The target is a bacterial DUF924 domain-containing protein.

Target sequence: MCGLVILFKAQKLWLSHLLTSDPLALTLAQEAVAQGADTELKAKQVPFLFMPYMHSESRKIHEIAMVLFNREAAAGNLEFERRHKVIIDQFGRYPHRNKILGREPTPEEVEFLSQPGSSF

Starting minibinder: SPYELPEEQIEIVFRVRGLIKDLSPEAQKLFAKMVEADDDDEVEDTKNEIMANTEGVPEPLGKKVIKLILELLKKMEEMYEELAALEAQ

A model of the two together, with the target as the first chain:
Amino acid sequence: MCGLVILFKAQKLWLSHLLTSDPLALTLAQEAVAQGADTELKAKQVPFLFMPYMHSESRKIHEIAMVLFNREAAAGNLEFERRHKVIIDQFGRYPHRNKILGREPTPEEVEFLSQPGSSF
Amino acid sequence: SPYELPEEQIEIVFRVRGLIKDLSPEAQKLFAKMVEADDDDEVEDTKNEIMANTEGVPEPLGKKVIKLILELLKKMEEMYEELAALEAQ
């Protein structure tokens, strides 16, 4: 199966699980990595397999993501993961999602949202 | 940056999640099934299944959420095409 087709299917499964608030939303990306799907992908495509990790609001997942993006094939994208992780390390969530998710912002998140780049 | 493209998709997903949160798990899974669809026929079949579920999905809500999911599917396809184009270079 073409690696790009695998990636597209994983993206669909990730977003469908995220839609229903399934706590296993990331599991399918993790399983694809464990089964060696990255050996089916070209180097430029490998970082997109890790995309669900980058967009997670879990500190633990971002610890894993730093390892995944530190791989040689994904090194050009490590700085993007670092910028995402800094936000999760600071707040435990993405403040720019607060409004759409109906979450009450903290005063610190309100100040952060007034800054350029607060939504990447 | 290609890493910013999925945030639009995620925002649509969260908008849908907010709209369907009070529906039964079964009704919510119909919308998830539509997101997972592999081809246009499956999308259309799932759309029809949602619209036929008048007890579980009020018609105005179903139409609104289907429109959002169709937009989501289009953005996913655009991202896929961009990744394929990068591969060709």
């Amino acid at each position: 199966m073409c690696g790009l087709v695998i990636l597209f299917k994983a993206q669909k499964l990730w977003l469908s699980h995220l839609l229903t608030s399934d706590p296993l939303a990331l599991t399918l990306a993790q399983e694809a990595v464990a089964q060696g799907a990255d050996t089916e992908l070209k180097a430029k495509q490998v970082p997109f397999l890790f995309m669900p990790y980058m967009h997670s609001e879990s500190r633990k997942i971002h610890e894993i993501a730093m390892v995944l993006f530190n791989r040689e094939a994904a090194a050009g994208n490590l700085e993007f993961e670092r910028r995402h992780k800094v936000i999760i390390d600071q707040f435990g969530r993405y403040p720019h999602r607060n409004k759409i998710l109906g979450r009450e912002p903290t005063p610190e998140e309100v100040e952060f949202l007034s800054q350029p780049g607060s939504s990447f | 940056s290609p890493y910013e493209l999925p945030e639009e998709q995620i925002e649509i997903v969260f908008r849908v999640r907010g709209l369907i949160k009070d529906l039964s798990p079964e009704a919510q899974k119909l919308f998830a099934k539509m997101v997972e669809a592999d081809d246009d026929d499956e999308v259309e079949d799932t759309k029809n299944e949602i619209m036929a579920n008048t007890e579980g999905v009020p018609e105005p809500l179903g139409k609104k959420v289907i429109k959002l999911i169709l937009e989501l599917l289009k953005k996913m396809e655009e991202m896929y095409e961009e990744l394929a184009a990068l591969e060709a270079q």

All structures and binding outcomes here are computed predictions, and none has been measured.

## Round 1: E4Q

Is E4Q in the binder beneficial, detrimental or neutral? Neutral, by prediction. In the first helix, E4 has no steady partner, while Q4 reaches target F80. Binder I10 loses target L18, however, so the gain may be offset. The starting design remains the reference, the best so far.

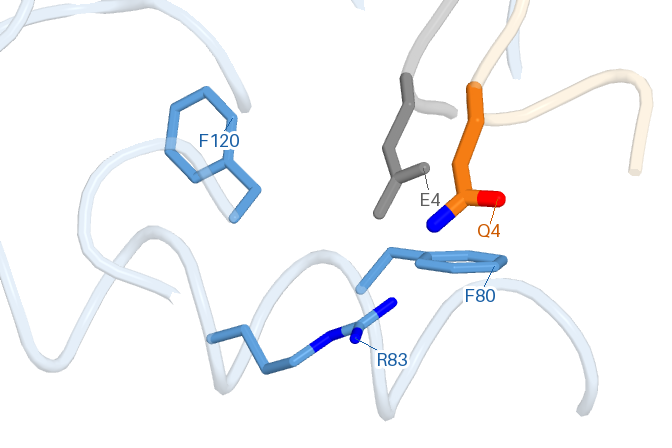
E4Q near target F80, R83 and F120, with the old side chain gray, the new one orange and target residues blue. In every panel, a dashed line is a polar contact in that particular model; the discussion ignores those that don't recur across predictions.

## Round 2: V13W

Does V13W raise binding? It doesn't; predicted binding falls sharply. Binder V13 nestles among target L15, L18 and L19, and with tryptophan the complex cannot be placed reliably. The large ring probably overfills this leucine patch. Valine stays.

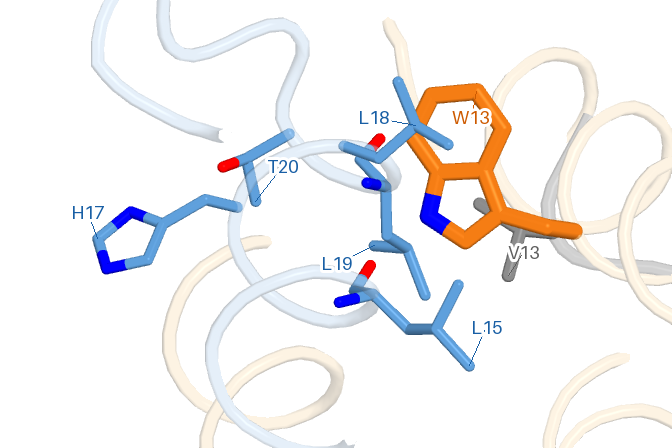
V13W, overlaid on the earlier pose, with target L15, L18 and L19.

## Round 3: R17T+Q89N

Can R17T+Q89N be regarded as beneficial? No, it is predicted to be very detrimental. Binder R17 hydrogen-bonds to target S21 and the L18 backbone and lies against L19, whereas terminal Q89 only grazes target K44. The variant has no dependable pose. Losing arginine's reach is the likelier cause, though the substitutions are not separated. Neither is kept.

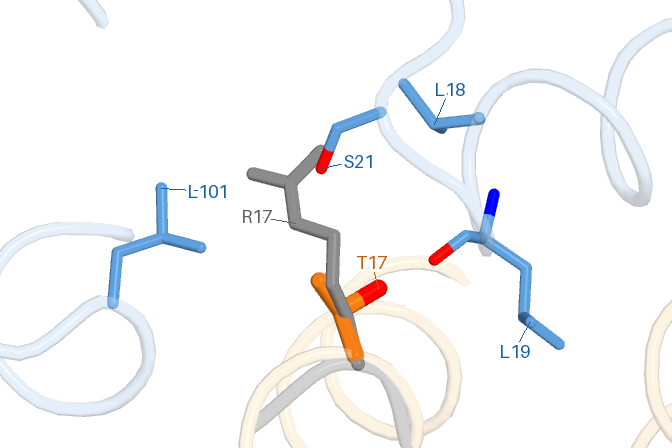
R17T, overlaid on the earlier pose, with target L18, L19 and S21.

## Round 4: E36M

Does E36M strengthen, weaken or preserve binding? It weakens it, by this estimate. In the second helix, E36 touches target L13 and hydrogen-bonds to S16. Methionine cannot supply an equivalent bond, which may explain why the pose becomes uncertain. Glutamate stays.

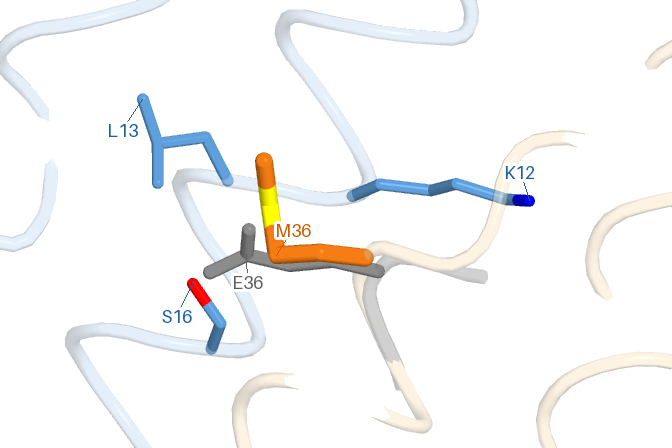
E36M beside target K12, L13 and S16.

## Round 5: F14L

Is F14L an upgrade over the reference? No, it is a predicted sideways move. Binder F14 rests against target L18, R97, I100 and L101, and leucine keeps all but I100. A fairly large aliphatic side chain seems to cover the patch adequately. The reference is unchanged.

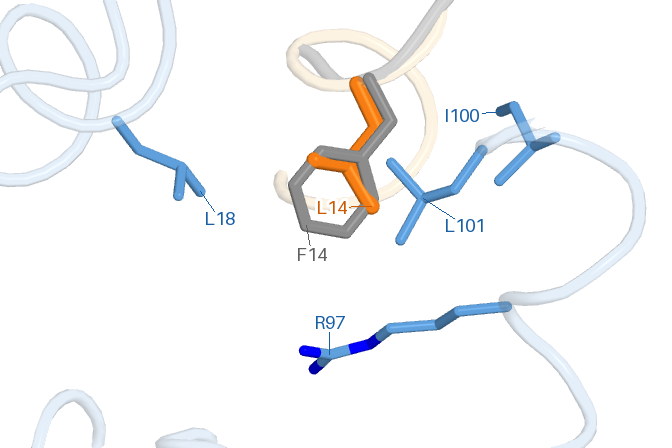
F14L among target L18, R97, I100 and L101.

## Round 6: F14Y

Which label fits F14Y: beneficial, detrimental or neutral? Beneficial, in the prediction. Tyrosine retains target R97, I100 and L101, although both it and binder I10 lose target L18. A hydroxyl-bearing ring may suit a patch that mixes greasy side chains with arginine, but these contacts do not explain the gain. F14Y joins the reference.

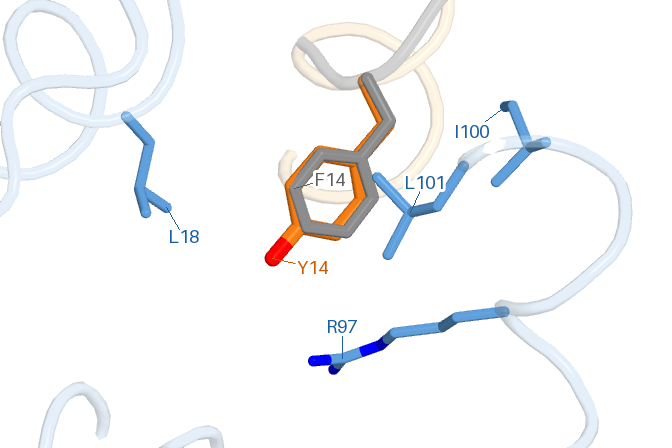
F14Y among target L18, R97, I100 and L101.

## Round 7: M76K

Does M76K raise binding? It doesn't; it is expected to lower it greatly. From the fourth helix, M76 lies among target F8, Q11, K12 and L15. Lysine yields no trustworthy pose, plausibly because it puts a positive charge on a largely nonpolar surface beside target K12. Methionine stays.

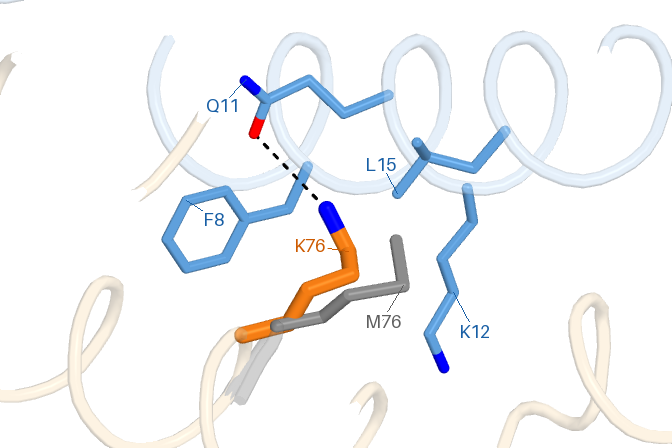
M76K beside target F8, Q11, K12 and L15.

## Round 8: M79D

Is M79D beneficial for engaging the target? No, it is predicted to be detrimental. Binder M79 touches target Q11 and F48, while aspartate holds no steady contact, and binder L86 loses target K44. A short, charged side chain appears poorly suited to reaching the F48 ring. The substitution is dropped.

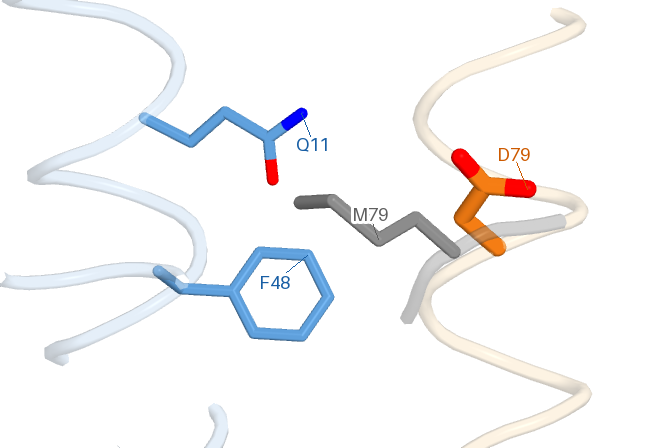
M79D near target Q11 and F48.

## Round 9: P6Y

What is the best estimate for P6Y: stronger, weaker or preserved binding? Stronger, by this estimate. In the reference, proline touches only target M51; tyrosine spreads across Q11, W14, F48, M51 and H55. Filling this aromatic-lined hollow apparently outweighs binder E7's lost bonds to target H96 and R97. Binder L83 also gains a backbone hydrogen bond to target Q45. P6Y is carried forward.

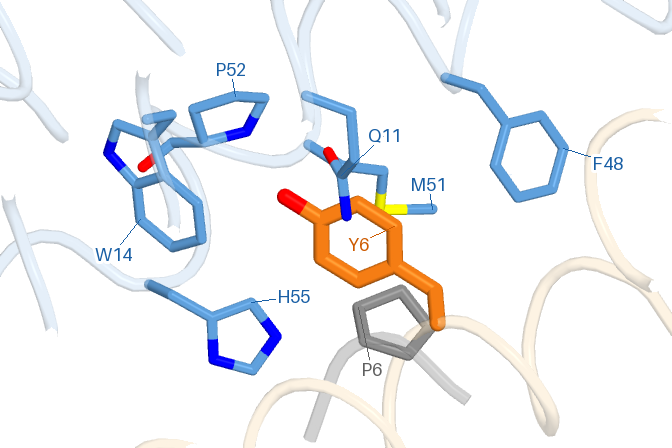
P6Y among target Q11, W14, F48, M51 and H55.

## Round 10: R15Y+Q28K

Is R15Y+Q28K an upgrade? No, it is a steep predicted downgrade. Binder R15 only brushes target I100, and binder Q28 skims target L19 and T20, yet the variant has no reliable pose. Such light contacts neither explain the loss nor identify the responsible substitution. Both are discarded.

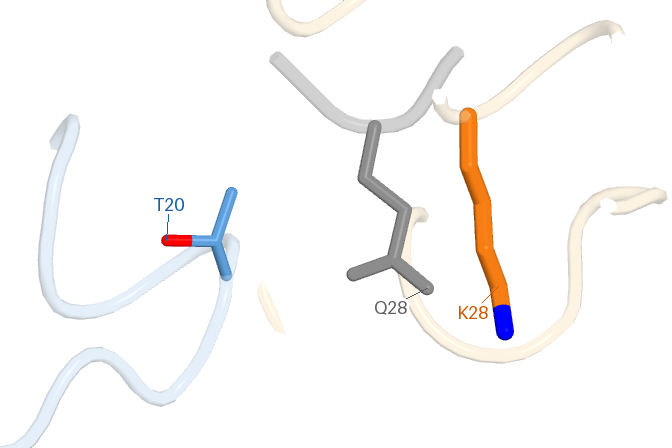
Q28K, overlaid on the earlier pose, near target T20.

## Round 11: L83M

Is L83M beneficial, detrimental or neutral? Detrimental, as modelled. In the fourth helix, L83 sits against target L4, Q45 and F48. Methionine trades packing against Q45 for L7 and keeps the backbone hydrogen bond, while binder Y3 shifts from target F48 toward M54 and H84. Branched leucine may fit more snugly, though the contacts are inconclusive. Leucine stays.

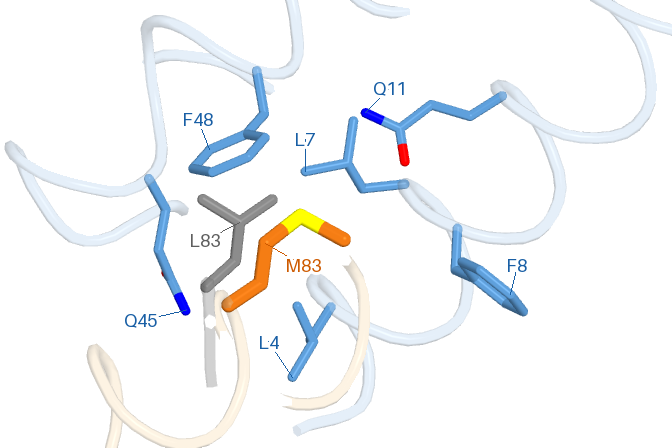
L83M beside target L4, L7, Q45 and F48.

## Round 12: Y14L+A84G

Does Y14L+A84G raise binding? It doesn't; predicted binding drops. In the current reference, Y14 touches target L18, R97 and L101 and hydrogen-bonds to R97. Leucine touches R97 and I100, without that bond. Position 84 grazes target L4 either way. The loss fits the earlier preference for tyrosine, but glycine may also loosen the fourth helix. Neither is kept.

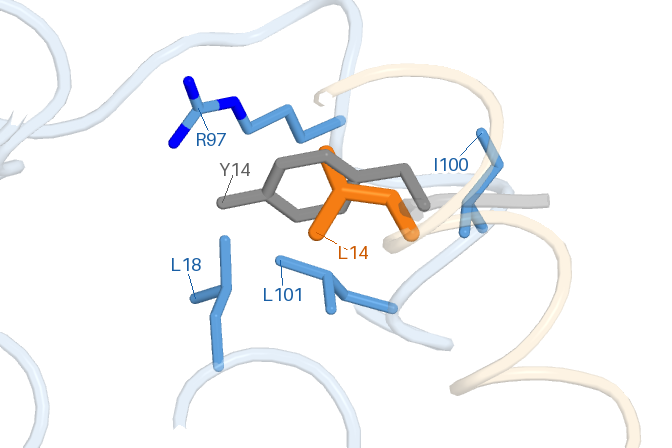
Y14L among target L18, R97, I100 and L101.

## Round 13: V35N+L83M

Can V35N+L83M be considered beneficial? No, it is predicted to be highly detrimental. Binder V35 rests on target S16, and binder L83 on target L4, Q45 and F48; the variant cannot be placed with confidence. L83M alone cost less, suggesting that polar asparagine adds harm on the second helix. The reference stands.

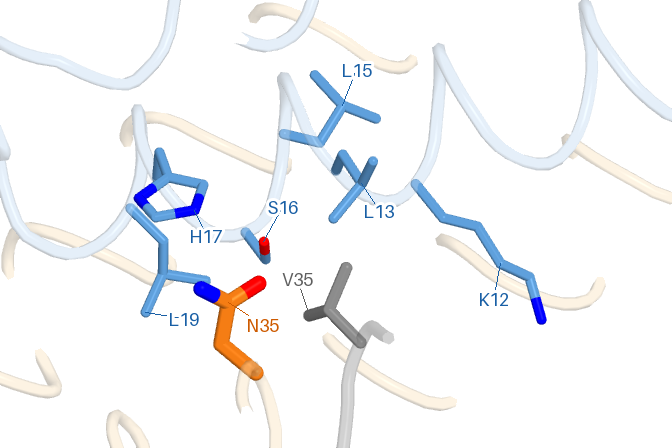
V35N, overlaid on the earlier pose, near target L15, S16 and L19.

## Round 14: I10V

Does I10V strengthen, weaken or preserve binding? It strengthens it, by this estimate. Valine keeps isoleucine's contacts with target W14 and H55, and neighboring binder E11 gains a salt bridge to target R97. Trimming a methyl group may let the first helix settle more comfortably. I10V enters the reference.

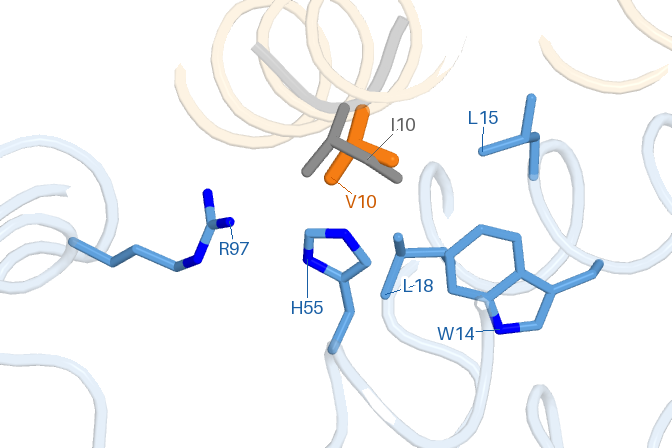
I10V near target W14, H55 and R97.

## Round 15: Y3I+D38A

Is Y3I+D38A an upgrade? No, the prediction is a sideways move. Isoleucine keeps target F48 and exchanges tyrosine's hydrogen bond to N77 for contact with F80. In a binder loop, alanine gives up D38's salt bridge to target K9 and just brushes K12. Binder E11's salt bridge also goes. These polar links seem dispensable, unless opposing effects cancel. The pair is not adopted.

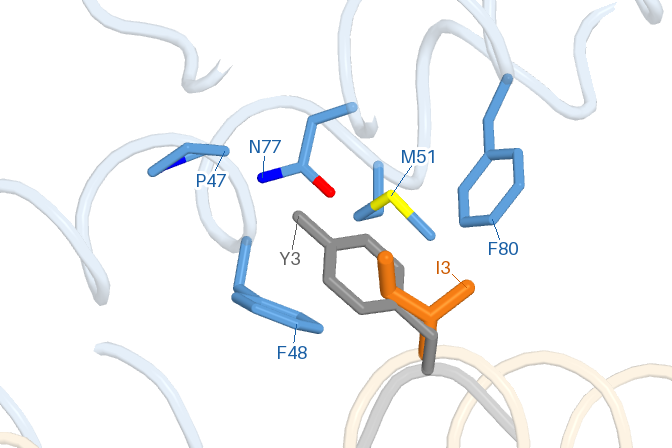
Y3I near target F48, N77 and F80.

## Round 16: Y14S

Which label fits Y14S: beneficial, detrimental or neutral? Strongly detrimental, by prediction. Tyrosine covers target L18, R97 and L101, whereas serine touches only I100, and binder E11 loses its salt bridge to target R97. A hydroxyl without the bulk beneath it appears insufficient. Tyrosine stays.

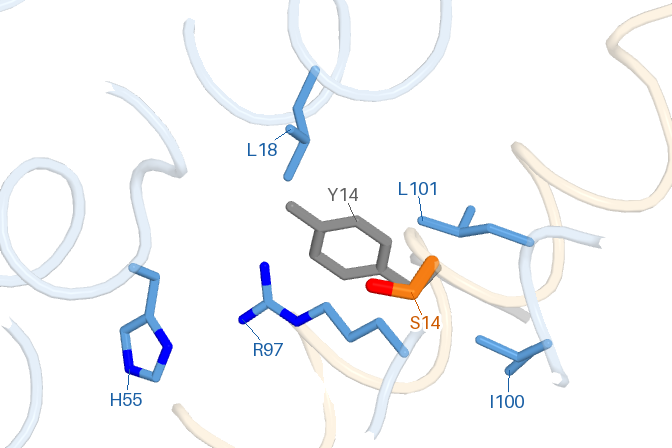
Y14S among target L18, R97, I100 and L101.

## Round 17: Y6E

Does Y6E raise binding? It doesn't; computed binding falls steeply. Binder Y6 fills the hollow formed by target Q11, W14, F48 and M51, and glutamate leaves no credible pose. Even proline was tolerated here, so burying a charge probably adds to the cost of losing the ring. Y6 is retained.

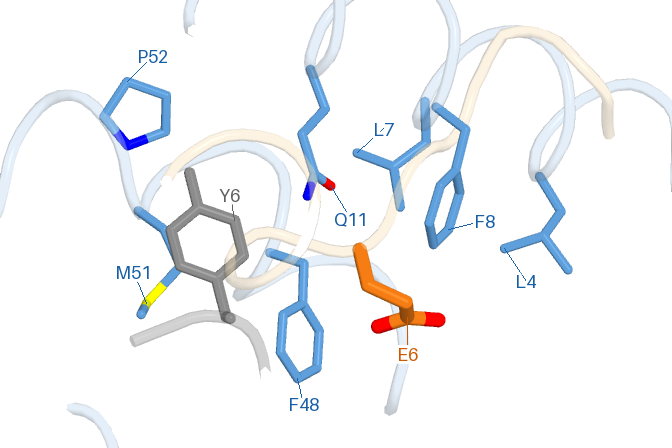
Y6E, overlaid on the earlier pose, near target Q11, F48 and M51.

## Round 18: K29R+M79F

Can K29R+M79F be regarded as beneficial? Yes, it is predicted to be. M79 now only skims target Q11 and F48, while phenylalanine presses against both and adds L7. In the second helix, K29 has no steady partner, and arginine merely grazes target H17 and T20. The ring is the likelier contributor, but neither substitution is tested alone. Both are kept.

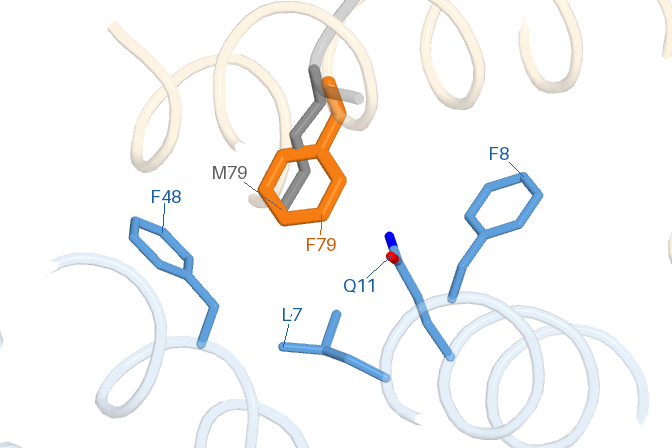
M79F beside target L7, F8, Q11 and F48.

## What does this target want from a binder?

The best design combines P6Y+I10V+F14Y+K29R+M79F. It is predicted to bind far better than the start, with a confidently modelled interface.

Final sequence: SPYELYEEQVEIVYRVRGLIKDLSPEAQRLFAKMVEADDDDEVEDTKNEIMANTEGVPEPLGKKVIKLILELLKKMEEFYEELAALEAQ

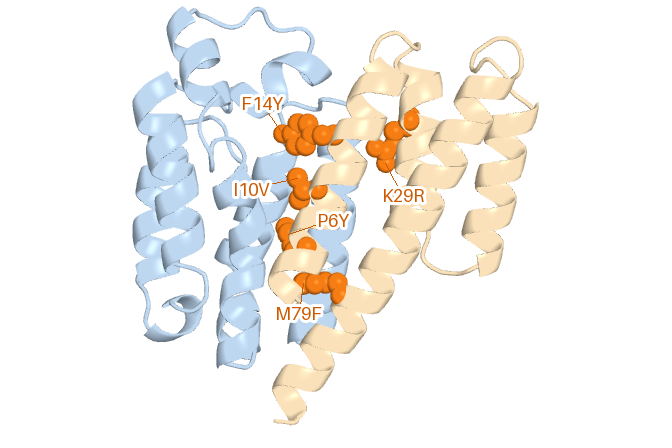
The whole final complex, with the target pale blue, the binder pale orange and side chains that differ from the start as orange spheres.

On the binder's first helix, the predictions favor an aromatic ring at 6, against target W14, F48 and M51, and compact valines at 10 and 13. Position 14 needs bulk over target L18, R97 and L101, with tyrosine ahead of phenylalanine and leucine. Arginine at 17, bonding to target S21 and the L18 backbone, appears worth preserving.

On the second helix, they favor keeping V35 and E36 against target S16. The fourth helix does best with hydrophobic side chains facing target L4, L7, F8 and F48: methionine at 76, probably phenylalanine at 79, and leucine at 83. Positions 3, 4 and 38 look more tolerant.

The predictions disfavor glutamate at 6, lysine at 76 and aspartate at 79, all charges placed against largely nonpolar surfaces. They also argue against overfilling 13, shrinking 14 to serine, and putting methionine at 36 or 83.